Our target is the periplasmic component of an ABC-type Co2+ transport system, from Gammaproteobacteria, and the binder is a nanobody.

Here is the target sequence: MKKSILASLLLATAVSAPALAHTLWVVPSHFVLSKTGSWVSADISAANMTFVADKGIPVDNVVLYTPDGKKQAIEHKYQGKRKSQVDAELNAEGTYKLELGGPVRFGTMYKVGDERKRLMADKKSRAKELPANATDVVTSQSRSRSVAFITVNKPTSEVLALKNEGLEFKSSVHPADIVAGEPVTFTFLVNGKALAGVELEVSYEGERYRDEAGRVQHKTDATGQFTYTPVEAGVFLIEASYSAKADSELADQIREGLTVTLEAALP

And here is the nanobody we start from: EVQLVESGGGLVQPGGSLRLSCVGSGRNFSSLEIGWYRQAPGQEPEFLARILPRRLTNYADSVKGRFTISRDLAKSTVYLQMDYLKPEDTAVYYCNAYSLLDEKTAWGQGTQVTVSS

Co-folded model of the target and the binder:
């Protein structure tokens, strides 16, 4: 009996995770540059293994914020098979933010008999498309973003400011000032409110060359905080997610996602 | 609340040196960005140098090579070493502290530096 219960729990857990876990990330070629007029390239992919390109995705929604918080046009974009890429010339001193995604999407899941189905509708519009025999109807509001930062000479903070919309983060240490072996405290916020229970996974480059991937899994504490000490110098990824019931005219639940690509410098 | 006290100002001849101190009190001083600014009469404050909590420093072009910012965590103090001083360096010098998490700035009261023969 105990072994059968344990086997059932393990099977349910194993089935629920990998097939839907493609992670979007944005990786700039440089996180710190000393001179204006320099070029940066950024790699963008939806992938299961951190920083191992797998699928190129549309780049229409890539935005580059300049140090003064304005948008800079990205003139050179490419969608390849394994990754997408953008190039930008960085002509101002300060910290830039490169951001992919962000639009809110609605989806309705339901059953007909034992078969699960989905339609692209919110709670108001789903009635036109739901079959009369639909059961277990759940409408979700979803948003996902991927961000990275590039600093030219002078670290600045304008692009680090919260918009109070979606899943966001704050850091105790400027992205350009992160050092291996030194702790960083992150605060995660949903719509401007720091929340406990934000799911976090931290991974770092080189997973396929290690016996163990070395990922760290946590949740934010009562103040919305999580403290992480990078193990070694290099590029690492924070994947944050939050789900909650919603009581709105448009959705039964919300899902917010964020990935943050960061670099820890040598000590 | 962080409180900052500057010291080390005074009268110095052109070509001389001074070391300013910014002593901080309050929780988490070691986690703050500390900057030095100066203001001459009738002018806007001018950024000089900043030291970030872990490794980075940043200097205004006007003082790069002459001014050096450093931190002594045990003493809760940030220094501005000023070398090869010129009459145009005459100003009130301020330190400030910036909390990236809180997005709050605190200023010291300032210390006068006068470069004159």
């Amino acid at each position: 009996m105990k072994k059968s219960i344990l086997a059932s729990l393990l099977l349910a857990t194993a089935v629920s995770a990998p097939a839907l876990a493609h992670t979007l990330w944005v990786v700039p070629s440089h996180f710190v540059l000393s001179k204006t007029g320099s070029w940066v390239s950024a790699d963008i992919s939806a992938a299961n293994m951190t920083f191992v390109a797998d699928k190129g995705i549309p780049v229409d929604n890539v935005v580059l914020y300049t140090p003064d918080g304005k948008k800079q046009a990205i003139e050179h974009k490419y969608q390849g098979k394994r990754k997408s890429q953008v190039d930008a010339e960085l002509n101002a001193e300060g910290t830039y933010k490169l951001e992919l995604g962000g639009p809110v999407r609605f989806g309705t899941m339901y059953k007909v008999g034992d078969e699960r189905k989905r339609l692209m509708a919110d709670k108001k519009s789903r009635a036109k498309e739901l079959p009369a025999n639909a059961t277990d109807v759940v409408t979700s509001q979803s948003r996902s973003r991927s961000v990275a930062f590039i600093t030219v000479n002078k670290p600045t903070s304008e692009v680090l400011a919260l918009k109070n919309e979606g899943l966001e983060f704050k850091s105790s240490v400027h992205p350009a000032d992160i050092v291996a072996g030194e702790p960083v405290t992150f605060t995660f916020l949903v719509n401007g409110k720091a929340l406990a229970g934000v799911e976090l996974e931290v991974s770092y480059e080189g997973e396929r060359y290690r016996d163990e991937a070395g990922r760290v899994q946590h949740k934010t504490d009562a103040t919305g905080q999580f403290t992480y000490t990078p193990v070694e110098a290099g590029v690492f990824l924070i994947e944050a997610s939050y789900s909650a019931k919603a009581d709105s005219e448009l959705a039964d639940q919300i899902r917010e996602g964020l990935t943050v690509t960061l670099e820890a410098a040598l000590p | 609340e962080v409180q900052l006290v500057e010291s080390g100002g005074g009268l110095v001849q052109p070509g001389g040196s001074l070391r300013l101190s910014c002593v901080g009190s309050g929780r988490n001083f070691s986690s703050l960005e500390i900057g030095w600014y100066r203001q001459a009469p009738g002018q806007e404050p001018e950024f000089l140098a900043r030291i970030l909590p872990r490794r980075l420093t940043n200097y205004a072009d006007s003082v790069k090579g002459r001014f050096t910012i450093s931190r002594d965590l045990a003493k809760s103090t940030v220094y501005l070493q000023m070398d090869y001083l010129k009459p145009e360096d005459t100003a009130v010098y301020y330190c400030n502290a910036y909390s990236l998490l809180d997005e709050k700035t605190a200023w010291g009261q300032g210390t006068q530096v006068t470069v004159s023969s």

Everything I describe today, structures and effects alike, is computed by a structural model: likely, perhaps, but not tested at the bench.

So, round one. The baseline is the starting design, and the swap is P53L, in the binder's CDR2 loop, counting residues straight along the chain. Binder with P53L: a much weaker predicted hit than the baseline. In the baseline, P53 makes only slight contact with the target's D177. With leucine there, the model can't settle on how the binder sits, so we have no new contacts to read. Leucine is bulkier and greasier than a residue beside an acidic aspartate needs to be, and that may be part of the trouble. The starting design stays.

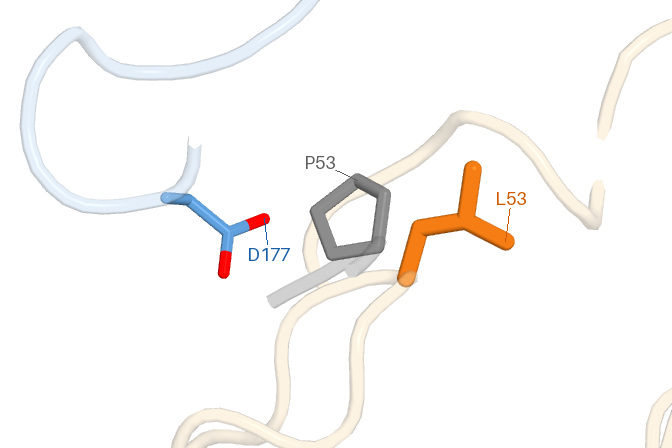
Close-up of P53L laid onto the earlier design's pose, near target residue D177, with the old side chain in gray, the new one in orange and the target in blue. Here and below, any dashes link polar atoms that lie close in one sampled model; a bond that most other predictions lack is treated as absent in the text.

Next round, same baseline, and the swap is L56A, also in CDR2. With L56A, this binder is predicted to grip the target far worse. Before the swap, L56 lies against the target's A176 and D177, and its backbone hydrogen-bonds to D177. Alanine keeps a backbone but has very little side chain, and the model no longer finds a placement it trusts. My inference is that the lost bulk matters here, because alanine can't cover the surface that leucine covers. The baseline is unchanged.

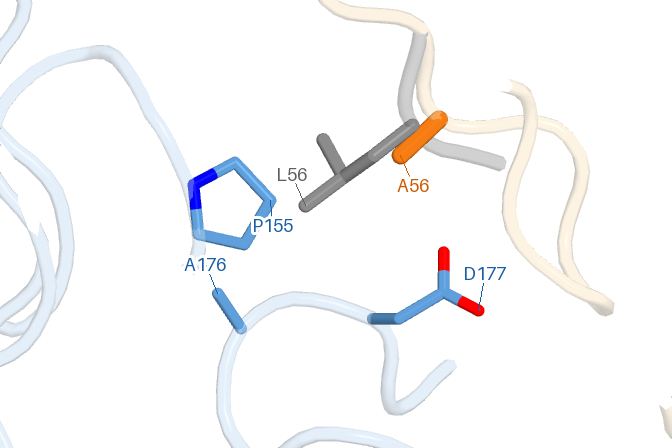
Close-up of L56A laid onto the earlier design's pose, with target residues P155, A176 and D177.

Now we move to CDR3, with the swap L100Q on the starting design. It would seem that L100Q leaves predicted affinity for the target much lower. L100 sits among the target's L160, V173 and H174, two of them plainly hydrophobic. Glutamine is similar in length but polar, and the model loses its confident placement. A likely reason is that a polar side chain is a poor partner for a leucine and a valine. We keep the starting design.

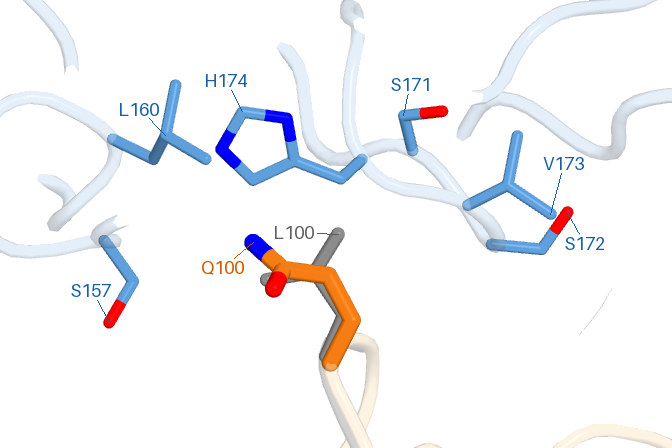
Close-up of L100Q, with target residues S157, L160, S171, S172, V173 and H174.

Back to CDR2 for R55P, again on the starting design. Binder with R55P: a much weaker hit than the baseline, by the model's reckoning. R55 is a busy residue. Its side chain hydrogen-bonds to the backbone of the target's A176, its own backbone bonds to D177, and it rests against D177, V179 and A265. With proline, no dependable binding arrangement comes out. Proline's side chain is short and has no polar group, so it can't replace the arginine's bond to A176, and that probably hurts. The swap is dropped.

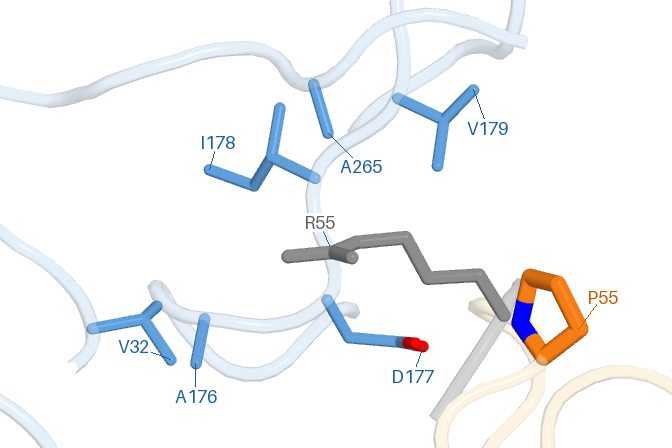
Close-up of R55P laid onto the earlier design's pose, with target residues V32, A176, D177, I178, V179 and A265.

The next swap is D102R, in CDR3, still on the starting design. With D102R, this binder is expected to grip the target far worse. D102 has only a light contact with the target's K170, so on contacts alone you might not expect much to hang on it. But the swap turns a negative charge into a positive one, next to a lysine that is itself positive. Repulsion between the two is a reasonable guess, though with the pose now uncertain we can't see it directly. The baseline holds.

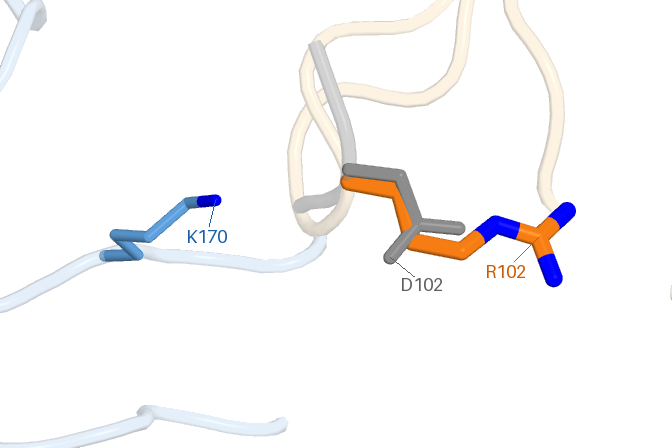
Close-up of D102R laid onto the earlier design's pose, with target residue K170.

Then R54N, in CDR2, on the same baseline. It would seem that R54N leaves predicted affinity much lower. R54 reaches across the target's V173, D177, V179 and E182. Its side chain also hydrogen-bonds to the backbone of P183, and its backbone bonds to D177. Asparagine is polar too, but the model can't place this variant with any confidence. Asparagine is much shorter, so it probably can't span that stretch of the target. The starting design remains the baseline.

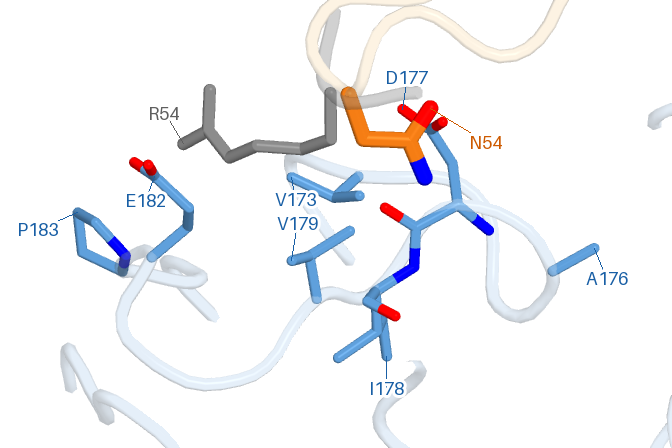
Close-up of R54N laid onto the earlier design's pose, with target residues V173, A176, D177, I178, V179, E182 and P183.

In the next round the swap is N58Y, at the far end of CDR2. Binder with N58Y: a stronger predicted hit than the baseline. Now, the contacts don't make this obvious. N58 touches the target's K154 and P155, while Y58 is listed against K154 only. Elsewhere, the binder's R50 loses its side-chain hydrogen bond to the backbone of P155. So on paper we lose contacts and still come out ahead. Perhaps the broad aromatic ring simply covers K154 better than asparagine does, but that's a guess. N58Y is carried forward, and the baseline now has Y58.

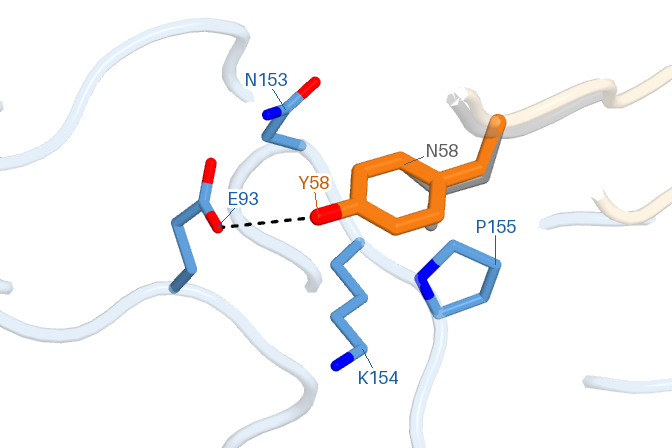
Close-up of N58Y, with target residues E93, N153, K154 and P155.

On that new baseline, we try L52V in CDR2. With L52V, this binder is predicted to grip the target far worse. L52 touches the target's P155, H174 and D177, and V52 keeps only D177. Over in CDR3, the binder's L101 also lets go of S171. Valine is shorter than leucine, which plausibly explains why it no longer reaches P155 and H174. The Y58 design stays as the baseline.

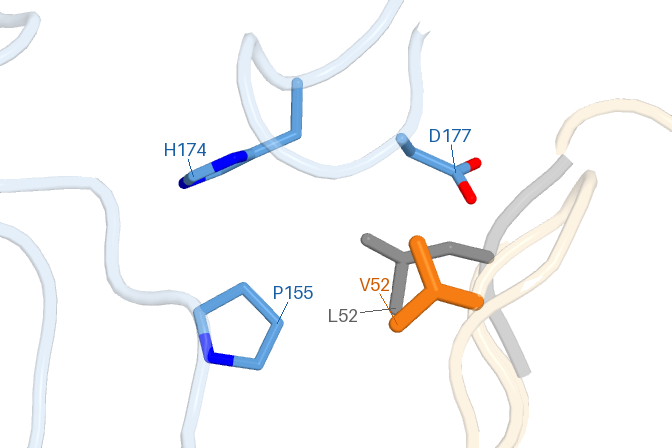
Close-up of L52V, with target residues P155, H174 and D177.

Staying with the Y58 baseline, the swap is L101F, in CDR3. It would seem that L101F leaves predicted affinity lower, though this isn't one of the steep drops. The backbone hydrogen bond to the target's K170 survives. What changes is the side chain: leucine rests on K170, S171 and S172, whereas phenylalanine keeps S172 and turns to T185 and Q225. The larger ring seems not to fit where leucine did, and its new neighbors are polar. The baseline is unchanged.

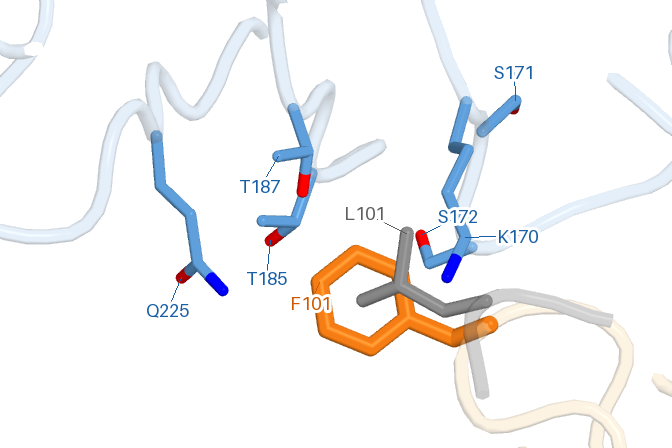
Close-up of L101F, with target residues K170, S171, S172, T185, T187 and Q225.

Next, L56F, in CDR2, on the same baseline. Binder with L56F: a much weaker predicted hit. This one is awkward, because the contacts at the site look fine. Phenylalanine keeps the target's P155, A176 and D177, keeps the backbone bond to D177, and adds V32. Nearby, R54 gains a salt bridge with E182. R55 trades its side-chain bond to the backbone of A176 for one to the backbone of L266, and L101 comes off K170 and S171. Maybe the extra size pushes the neighbors around, but the contact list doesn't really account for so large a fall. Leucine stays.

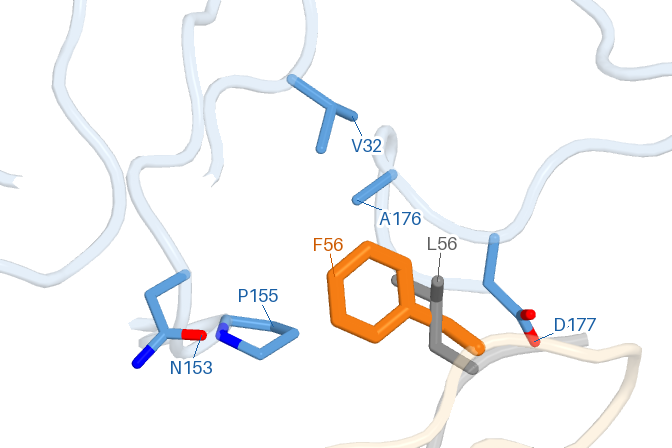
Close-up of L56F, with target residues V32, N153, P155, A176 and D177.

We return to position 52, this time with L52Y, on the Y58 baseline. With L52Y, this binder is predicted to grip the target better. Tyrosine gives up leucine's contact with the target's H174 but stays against P155 and D177, and its side chain now hydrogen-bonds to the backbone of P155. So a likely reason is that tyrosine offers both an aromatic ring and a polar hydroxyl, where leucine is only greasy. This swap is kept, and the baseline now carries Y52 and Y58.

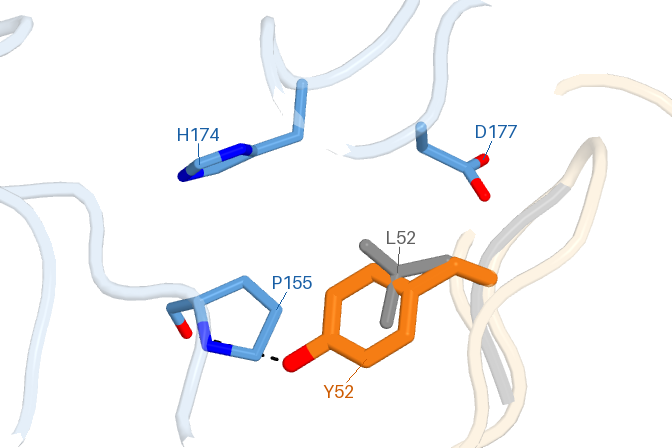
Close-up of L52Y, with target residues P155, H174 and D177.

On that baseline, we revisit position 53 with P53V. It would seem that P53V leaves predicted affinity higher. Where proline has only a light touch on the target's D177, V53 rests against V173, and its backbone hydrogen-bonds to D177. There is a cost, as R55 loses its side-chain bond to the backbone of A176. Valine against valine is a natural hydrophobic pairing, and that may be what pays for it. P53V joins the design, so the baseline has Y52, V53 and Y58.

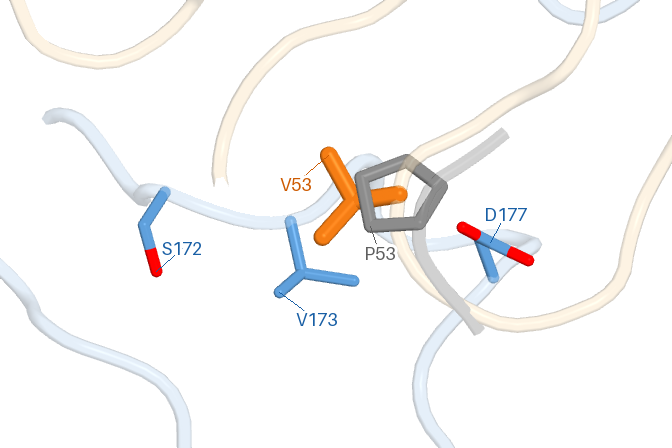
Close-up of P53V, with target residues S172, V173 and D177.

Now Y58F, on that three-swap baseline. Binder with Y58F: a comparable predicted hit. Y58 by now hydrogen-bonds to the target's E93 through its side chain, and lies against E93, N153 and K154. Phenylalanine has no hydroxyl, so the E93 contacts go, while N153 and K154 stay. Elsewhere, the binder's Y98 picks up S157, and E103 gains a side-chain bond to the backbone of L162. Those gains may offset the loss, or the E93 bond may simply be worth little. With nothing gained overall, the baseline keeps Y58.

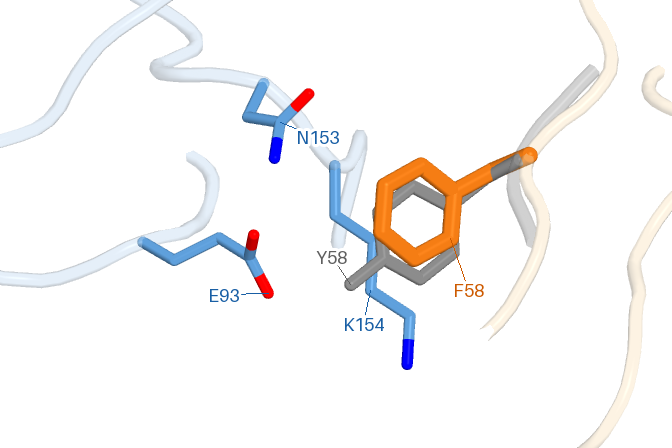
Close-up of Y58F, with target residues E93, N153 and K154.

And L100F, in CDR3, on the same baseline. With L100F, this binder is expected to grip the target far worse. Yet phenylalanine touches the same three target residues as leucine: L160, V173 and H174. The changes are around it. R54 gains a salt bridge with E182 but comes off V173, R55 regains its bond to the backbone of A176, Y52 leaves D177, and L101 leaves K170. The bigger ring may be crowding its surroundings, but these shifts don't clearly explain the size of the drop. Leucine stays at 100.

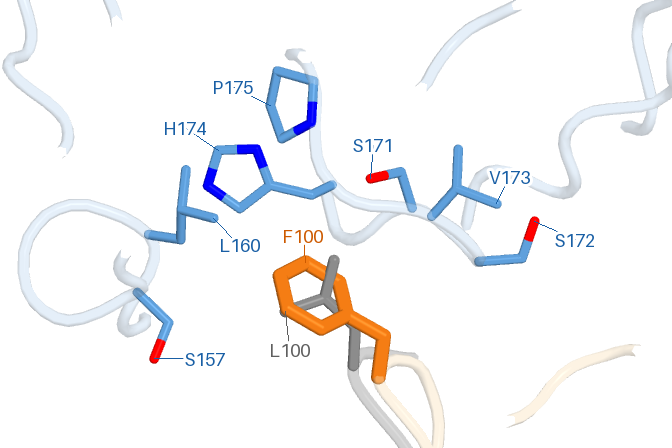
Close-up of L100F, with target residues S157, L160, S171, S172, V173, H174 and P175.

That's where the rounds end. The best design is the starting nanobody with L52Y, P53V and N58Y, predicted to be a far stronger hit than where we began, with a confidently modelled interface: EVQLVESGGGLVQPGGSLRLSCVGSGRNFSSLEIGWYRQAPGQEPEFLARIYVRRLTYYADSVKGRFTISRDLAKSTVYLQMDYLKPEDTAVYYCNAYSLLDEKTAWGQGTQVTVSS

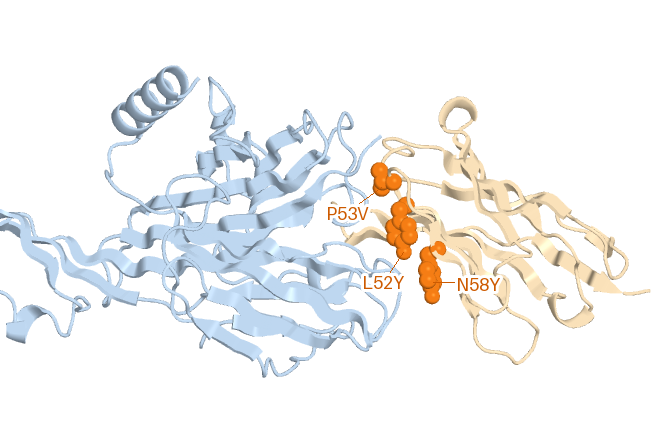
The whole final complex, with the target in pale blue, the binder in pale orange, and the side chains that differ from the start shown as orange spheres.

So what does this target seem to want? The predictions favor a CDR2 loop that does most of the work, backed by two leucines in CDR3.

At 54 and 55, they favor keeping the arginines, which combine long side chains with hydrogen bonds around A176 to P183. Asparagine at 54 and proline at 55 both fare badly. At 56 and 100, they favor leucine specifically: alanine at 56 and glutamine at 100 fail, and so does phenylalanine at either place. At 101, leucine is again preferred over phenylalanine, by a smaller margin.

At 52, tyrosine beats leucine, and valine does poorly. At 58, an aromatic ring is favored over asparagine, and the hydroxyl looks optional. At 53, valine helps and leucine doesn't, but the two were tried on different backgrounds, so hold that comparison loosely. And near K170, the one test we have advises against putting a positive charge at 102.

In short, the predictions favor aromatic rings at 52 and 58, but not at every greasy contact. They also warn us that a longer contact list doesn't guarantee a better binder.